Substitutions in a minibinder against EthD

The target is ethyl tert-butyl ether degradation protein EthD, from Mycobacteriales.

Target sequence: MSVHLIFCVKRLETISQEKFLDYWHNVHGPLVRERAEVLGILRYEQAHPVPGNPAGPIAQLRGAPDPFDGVASLWFESLEQFQAGGSTPEGRRAAGELLEDEKRFIDLEKSPLWLADDRVVV

Starting binder sequence: MSELTEEEREEFEEMGGALLKNAYKQAKKRGVKTAAEFREFLEKNFWFIKLTEEEVEAAIEFLRAA

Predicted structure:
Amino acid sequence: MSVHLIFCVKRLETISQEKFLDYWHNVHGPLVRERAEVLGILRYEQAHPVPGNPAGPIAQLRGAPDPFDGVASLWFESLEQFQAGGSTPEGRRAAGELLEDEKRFIDLEKSPLWLADDRVVV
Amino acid sequence: MSELTEEEREEFEEMGGALLKNAYKQAKKRGVKTAAEFREFLEKNFWFIKLTEEEVEAAIEFLRAA
Repeated sequence: MSVHLIFCVKRLETISQEKFLDYWHNVHGPLVRERAEVLGILRYEQAHPVPGNPAGPIAQLRGAPDPFDGVASLWFESLEQFQAGGSTPEGRRAAGELLEDEKRFIDLEKSPLWLADDRVVV
Repeated sequence: MSELTEEEREEFEEMGGALLKNAYKQAKKRGVKTAAEFREFLEKNFWFIKLTEEEVEAAIEFLRAA
């Protein structure tokens, strides 16, 4: 069973949204790409807010809370392959380096993540 | 083992140093002090981190020295 790691990101309060998005895509993204093989990452995507927030009125109609600053999605072949990345020295080093970089721009305490099993409806 | 040599520090980084340092920080808050306790802590709390018995013993020595 393939698995999808979902990471809903809130930026550090000291960083503007513009700076957060730039660092995330142009600095952090390449770090993930360089480590994808050793970590078993099959696909990595960053969902950036659409400029101008055109969904804002839709969210307002529903009384929704403020959105996260972005959503990262990572796919793995299985839970076993996800764990395999943490079962080698190289994988642990790669995971640690990504964690340390995340601390530079992400408020980890406000940024939930979980493993999901995608269900295609449409 | 109070201070790491350059070779020992490089060996620690190769074992996943930053990841293990963060896990150990949380373990210390729960009173973990021995290699056996740290292994149990990882197995119970961080299922995705898997170390051999030798790696656990080596890691805790370096983490205490760091």

Nothing here comes from experiment; the structures and binding effects alike are computational predictions.

1. The first mutant puts L19V and K50V into the starting design, our current lead. Binder L19 rests against target R92, while loop residue K50 contacts target S87 and makes backbone hydrogen bonds with G86 and R92. Predicted binding is weaker than the current lead's. No reliable complex emerges. A shorter, helix-disfavoring valine at 19 may cover target R92 poorly, but the two substitutions are not separated here.

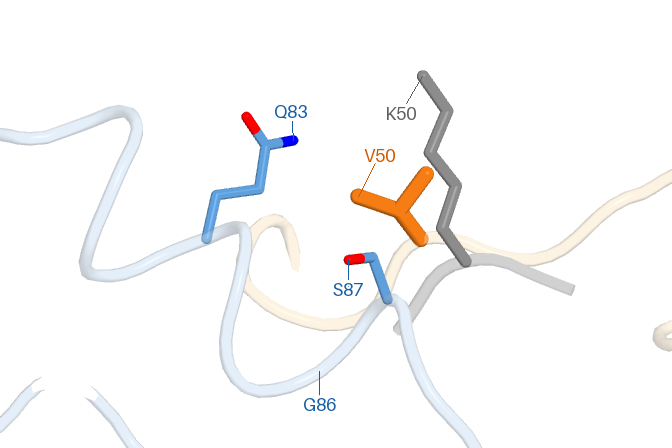
K50V beside target Q83, G86 and S87, with the old side chain gray, the new one orange and target residues blue. In every panel, a dashed line is a polar contact in that particular model; the text goes by what most predictions agree on, which may be fewer bonds.

2. Next come M15Y, G16Y and W47K. M15 makes a backbone hydrogen bond to target R92, G16 grazes target P89, R92 and R93, and W47 lies against target F82 and Q83. Versus the current lead, this mutant is probably the weaker binder in the prediction. Its placement is uncertain; crowding by the tyrosines and loss of tryptophan's broad packing face are both plausible causes.

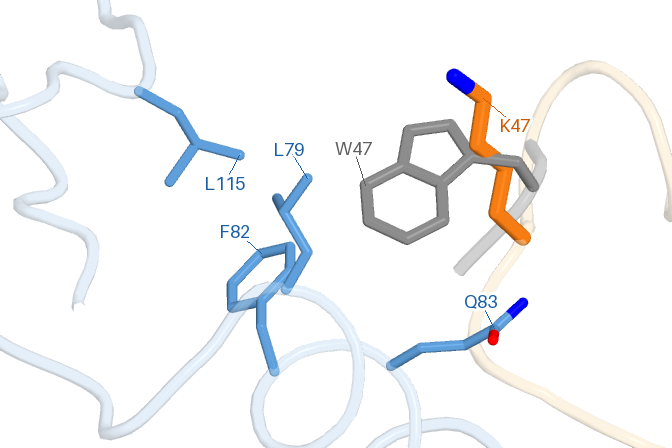
W47K with target L79, F82, Q83 and L115.

3. I49D changes a loop residue that only brushes target G86 and R92. Computed binding is diminished. The model cannot settle on a complex, and such faint original contacts hardly explain why. Perhaps the charge disturbs the binder's loop.

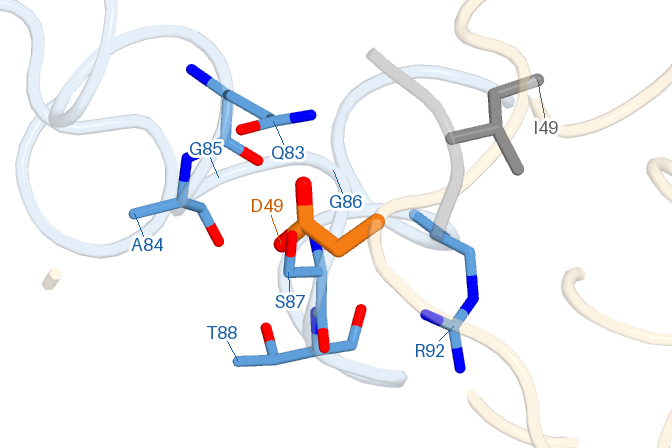
I49D beside target Q83, G86, S87 and R92.

4. L20H alters a residue without lasting target contact, and F48Y one that skims target F82, Q83, G86 and S87. The modelled grip is looser than before. No dependable arrangement is found. Both substitutions add polarity, which might upset local packing.

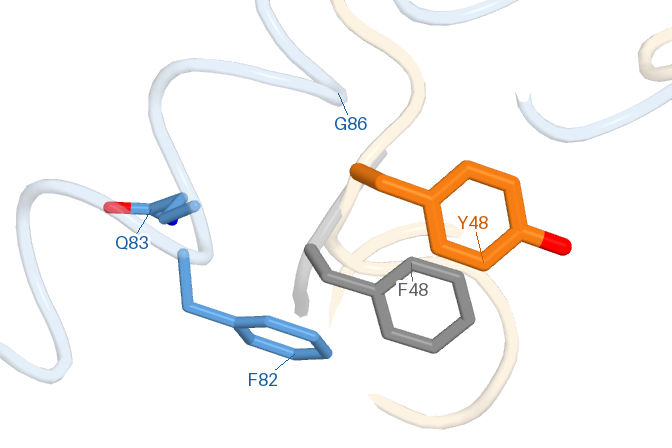
F48Y with target F82, Q83 and G86.

5. E14D shortens an acidic side chain in the binder's first helix, lightly touching target P89, E90 and R93. Predicted binding is on par with that of the current lead, which stays. D14 forms a salt bridge with target R93, but such pairs often gain little against competing water.

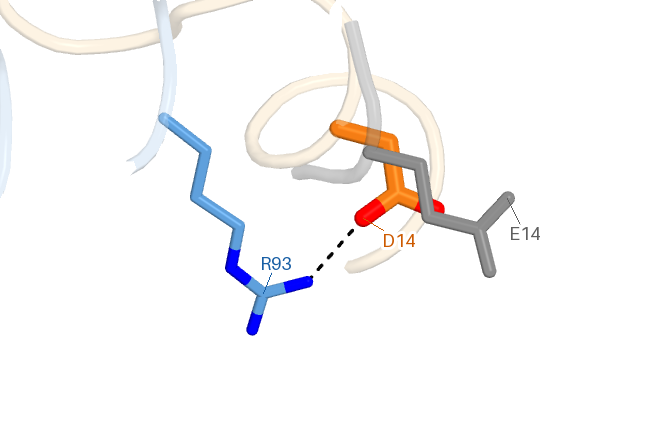
E14D beside target R93.

6. E14F puts a ring at that same position near target R93, while L20S changes a leucine with no steady target partner. Versus the current lead, this is expected to be the weaker binder. Its position is unresolved. Losing the acid near an arginine could matter, as could losing leucine's support within the binder.

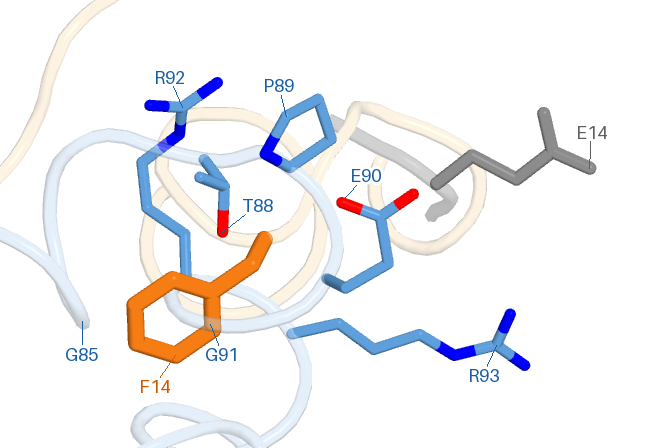
E14F with target P89, E90, R92 and R93.

7. This mutant combines E13H, E14Q and L51R. Both glutamates graze target R93, and L51 leans on target R92. Target binding is predicted to be diminished. There is no trustworthy complex to inspect, but removing two acids and adding an arginine probably suits this positive patch poorly.

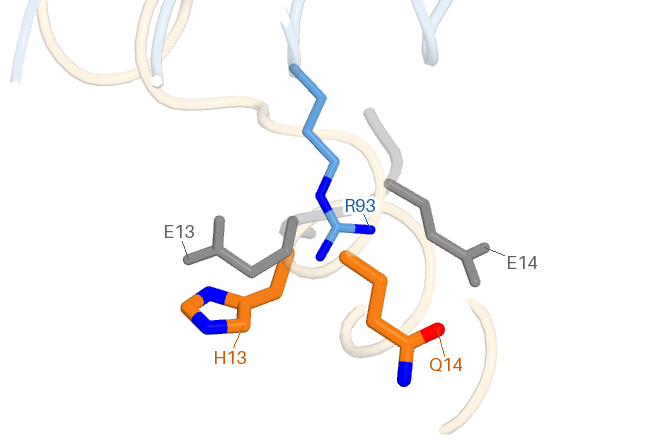
E13H and E14Q beside target R93.

8. L20F and L51Y turn two leucines aromatic, the first without steady target contact and the second against target R92. The computed grip is about as tight as before, and neither substitution is kept. Y51 still meets target R92, F20 gains no partner, and binder I49 now contacts target G86. A ring apparently can stand in for leucine at 51.

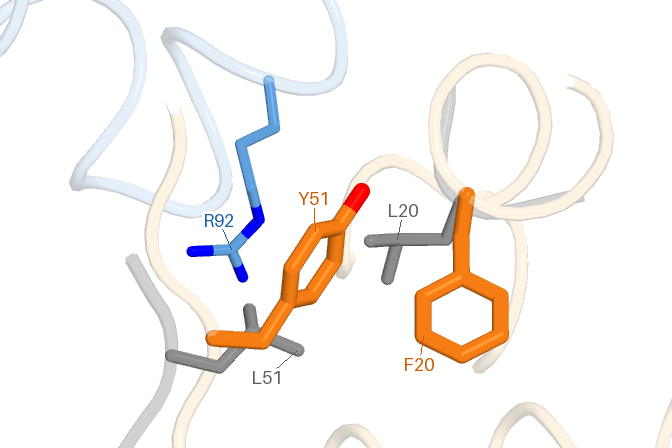
L51Y and L20F, with target R92.

9. E3K, K50V and A58L come together. E3 and A58 have no steady target contacts; K50 touches target S87 and makes backbone hydrogen bonds with G86 and R92. Predicted binding is far stronger than the current lead's, and all three are carried forward. V50 keeps those interactions and adds packing against target Q83. Its branched side chain may steady the loop, although K3 or L58 could contribute indirectly. K50V also appears in mutant 1, so either L19V is the liability there or valine needs its present companions.

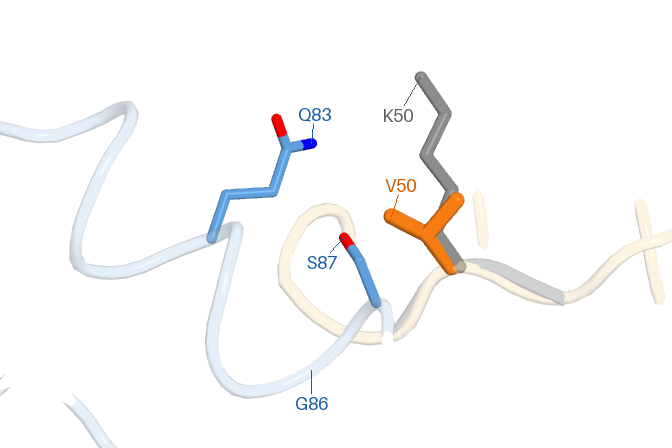
K50V with target Q83, G86 and S87.

10. N22Q is paired with L42I. In the second helix, N22 contacts target L99 and hydrogen-bonds to E100 and K103; L42, in the third, has no regular target partner. Versus the current lead, the prediction makes this the stronger binder, and it takes over. Q22 retains target L99 and K103 but gives up E100. Binder E14 gains a backbone hydrogen bond to target R93, while L19 loses contact with target G96. The helices may sit a little differently, through either substitution.

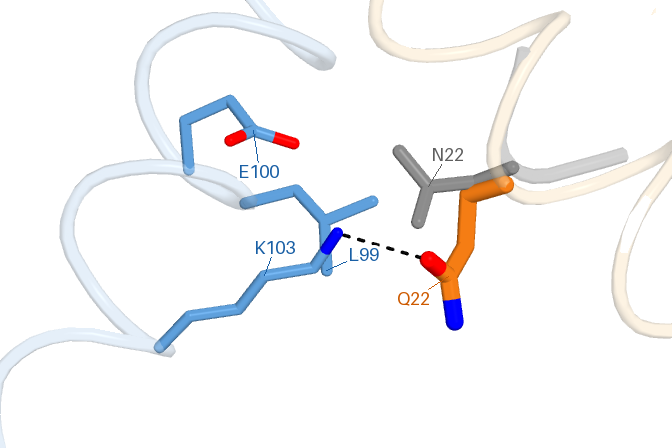
N22Q with target L99, E100 and K103.

11. V50F and L51I change neighbors in the loop, where V50 contacts target Q83, G86, S87 and R92, and L51 also meets R92. Computed binding is greatly diminished. No convincing complex remains. Phenylalanine may be too bulky here, or isoleucine's branching may distort the hydrogen-bonded backbone.

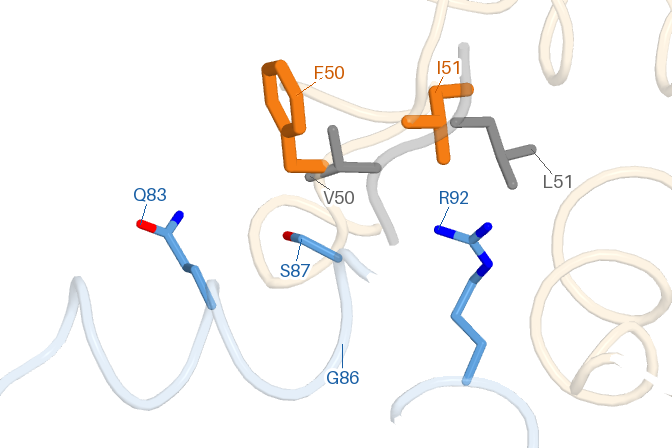
V50F and L51I with target Q83, G86, S87 and R92.

12. A36E adds an acid to the third helix, at a site without steady target contact. The predicted grip is tighter than before, making this the current lead. E36 finds no target partner either, so contacts do not explain the gain. An effect on the binder's fold or overall charge is possible.

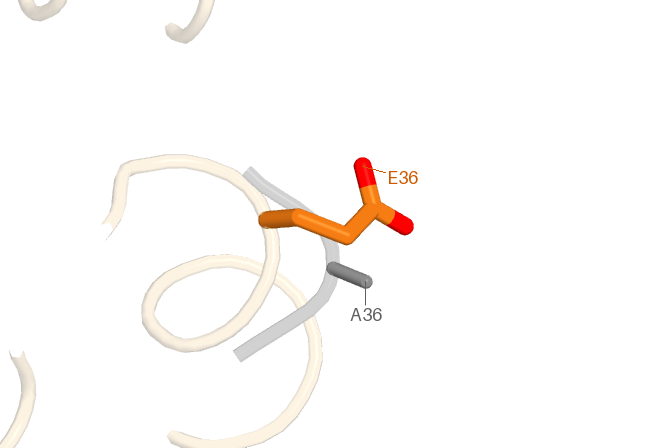
A36E, with no target residue close enough to be drawn.

13. M15Y now comes alone, replacing the methionine that makes a backbone hydrogen bond to target R92. Modelled binding is far weaker than the current lead's. The binder cannot be placed reliably. A rigid ring probably fails to fit where flexible methionine does, which may also bear on mutant 2.

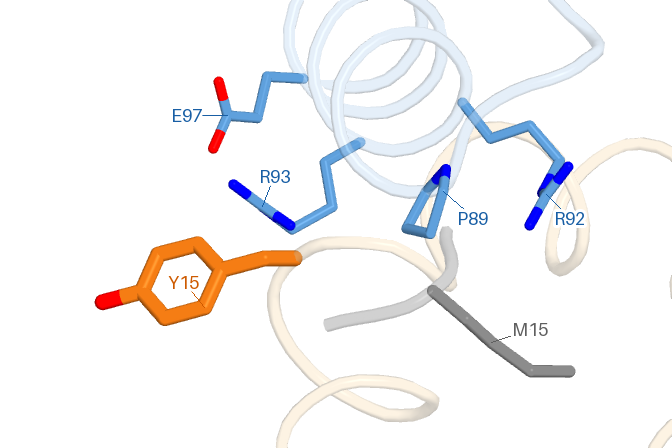
M15Y with target P89, R92, R93 and E97.

14. Here the substitutions are A18K, F48I and I49F. A18 sits against target G96, F48 against target F82, and I49 just reaches target G86 and R92. Versus the current lead, this is expected to be a much weaker binder. No clear docking emerges. Lysine may not fit where alanine approaches glycine, or the swapped loop residues may spoil the aromatic packing.

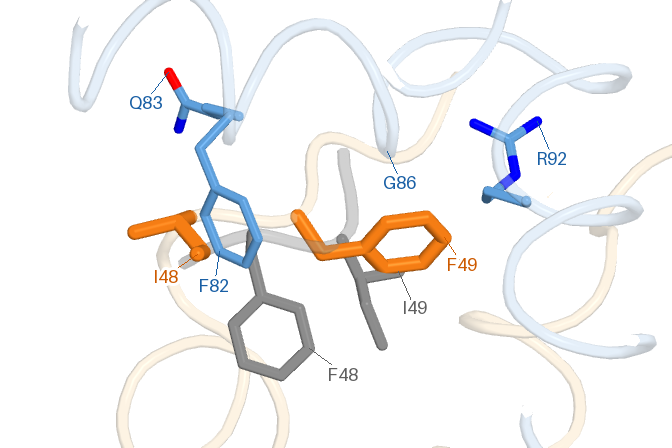
F48I and I49F with target F82, Q83, G86 and R92.

15. M15W accompanies W47Y. M15 has its backbone hydrogen bond to target R92, and W47 now spans target L79, F82, Q83 and L115. Predicted binding is sharply diminished. The geometry is uncertain, but a ring at 15 recalls mutant 13, and tyrosine may cover the largely hydrophobic patch less fully than tryptophan.

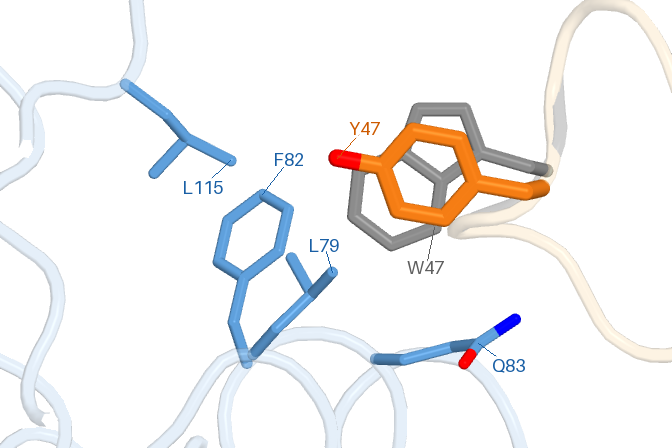
W47Y with target L79, F82, Q83 and L115.

16. E14Q, L19G and F48W alter residues that respectively make a backbone hydrogen bond to target R93, contact target R92 and A95, and touch target F82. The computed grip is far looser than before. No bound arrangement is credible. Glycine removes a packing side chain and tends to destabilize helices, making it a suspect, though the others may contribute.

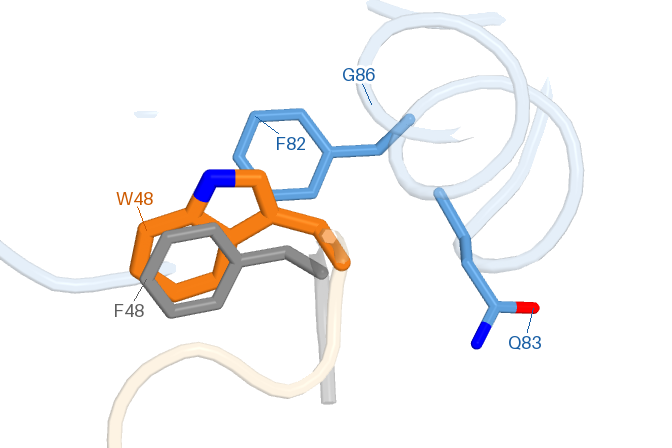
F48W with target F82, Q83 and G86.

17. A18F, W47Y and E55K replace the alanine against target G96, the tryptophan over target F82 and its neighbors, and the glutamate salt-bridged to target R92. Predicted binding is far weaker than the current lead's. The complex is poorly defined. Crowding at 18, reduced coverage at 47 and charge repulsion at 55 are all reasonable explanations.

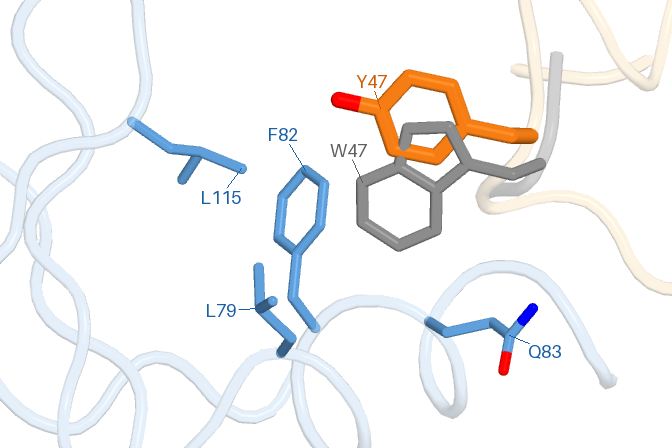
W47Y beside target L79, F82, Q83 and L115.

The best design is mutant 12, carrying E3K, N22Q, A36E, L42I, K50V and A58L. It is predicted to bind far better than the starting design, and its interface is modelled with confidence.

Final binder sequence: MSKLTEEEREEFEEMGGALLKQAYKQAKKRGVKTAEEFREFIEKNFWFIVLTEEEVELAIEFLRAA

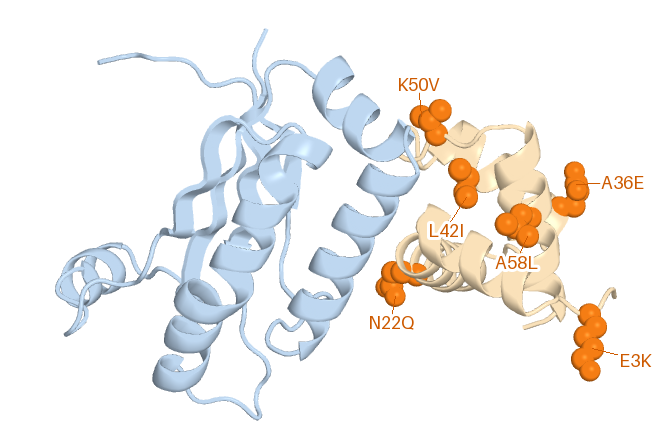
The final complex, with the target pale blue, the binder pale orange and side chains that differ from the start as orange spheres.

The predictions favor a binder that surrounds target R92, with backbone hydrogen bonds involving binder M15 and V50, hydrophobic packing from L19 and L51, and an acid at 55. In the binder's loop, they favor W47 across target L79, F82, Q83 and L115, F48 against target F82, and a compact valine at 50 whose backbone pairs with target G86. Along the helices, the favored design places an acid at 14 near target R93, a small residue at 18 against target G96, glutamine at 22 reaching target L99 and K103, and K29 salt-bridged to target E109. Positions away from the interface deserve attention too, as A36E shows.

The clearest things to avoid, each tested alone, are tyrosine at 15 and aspartate at 49. The predictions also disfavor bulk at 18, smaller residues at 19, replacement of W47, a ring at 50 and positive charge at 51 or 55, although that evidence comes only from combined substitutions.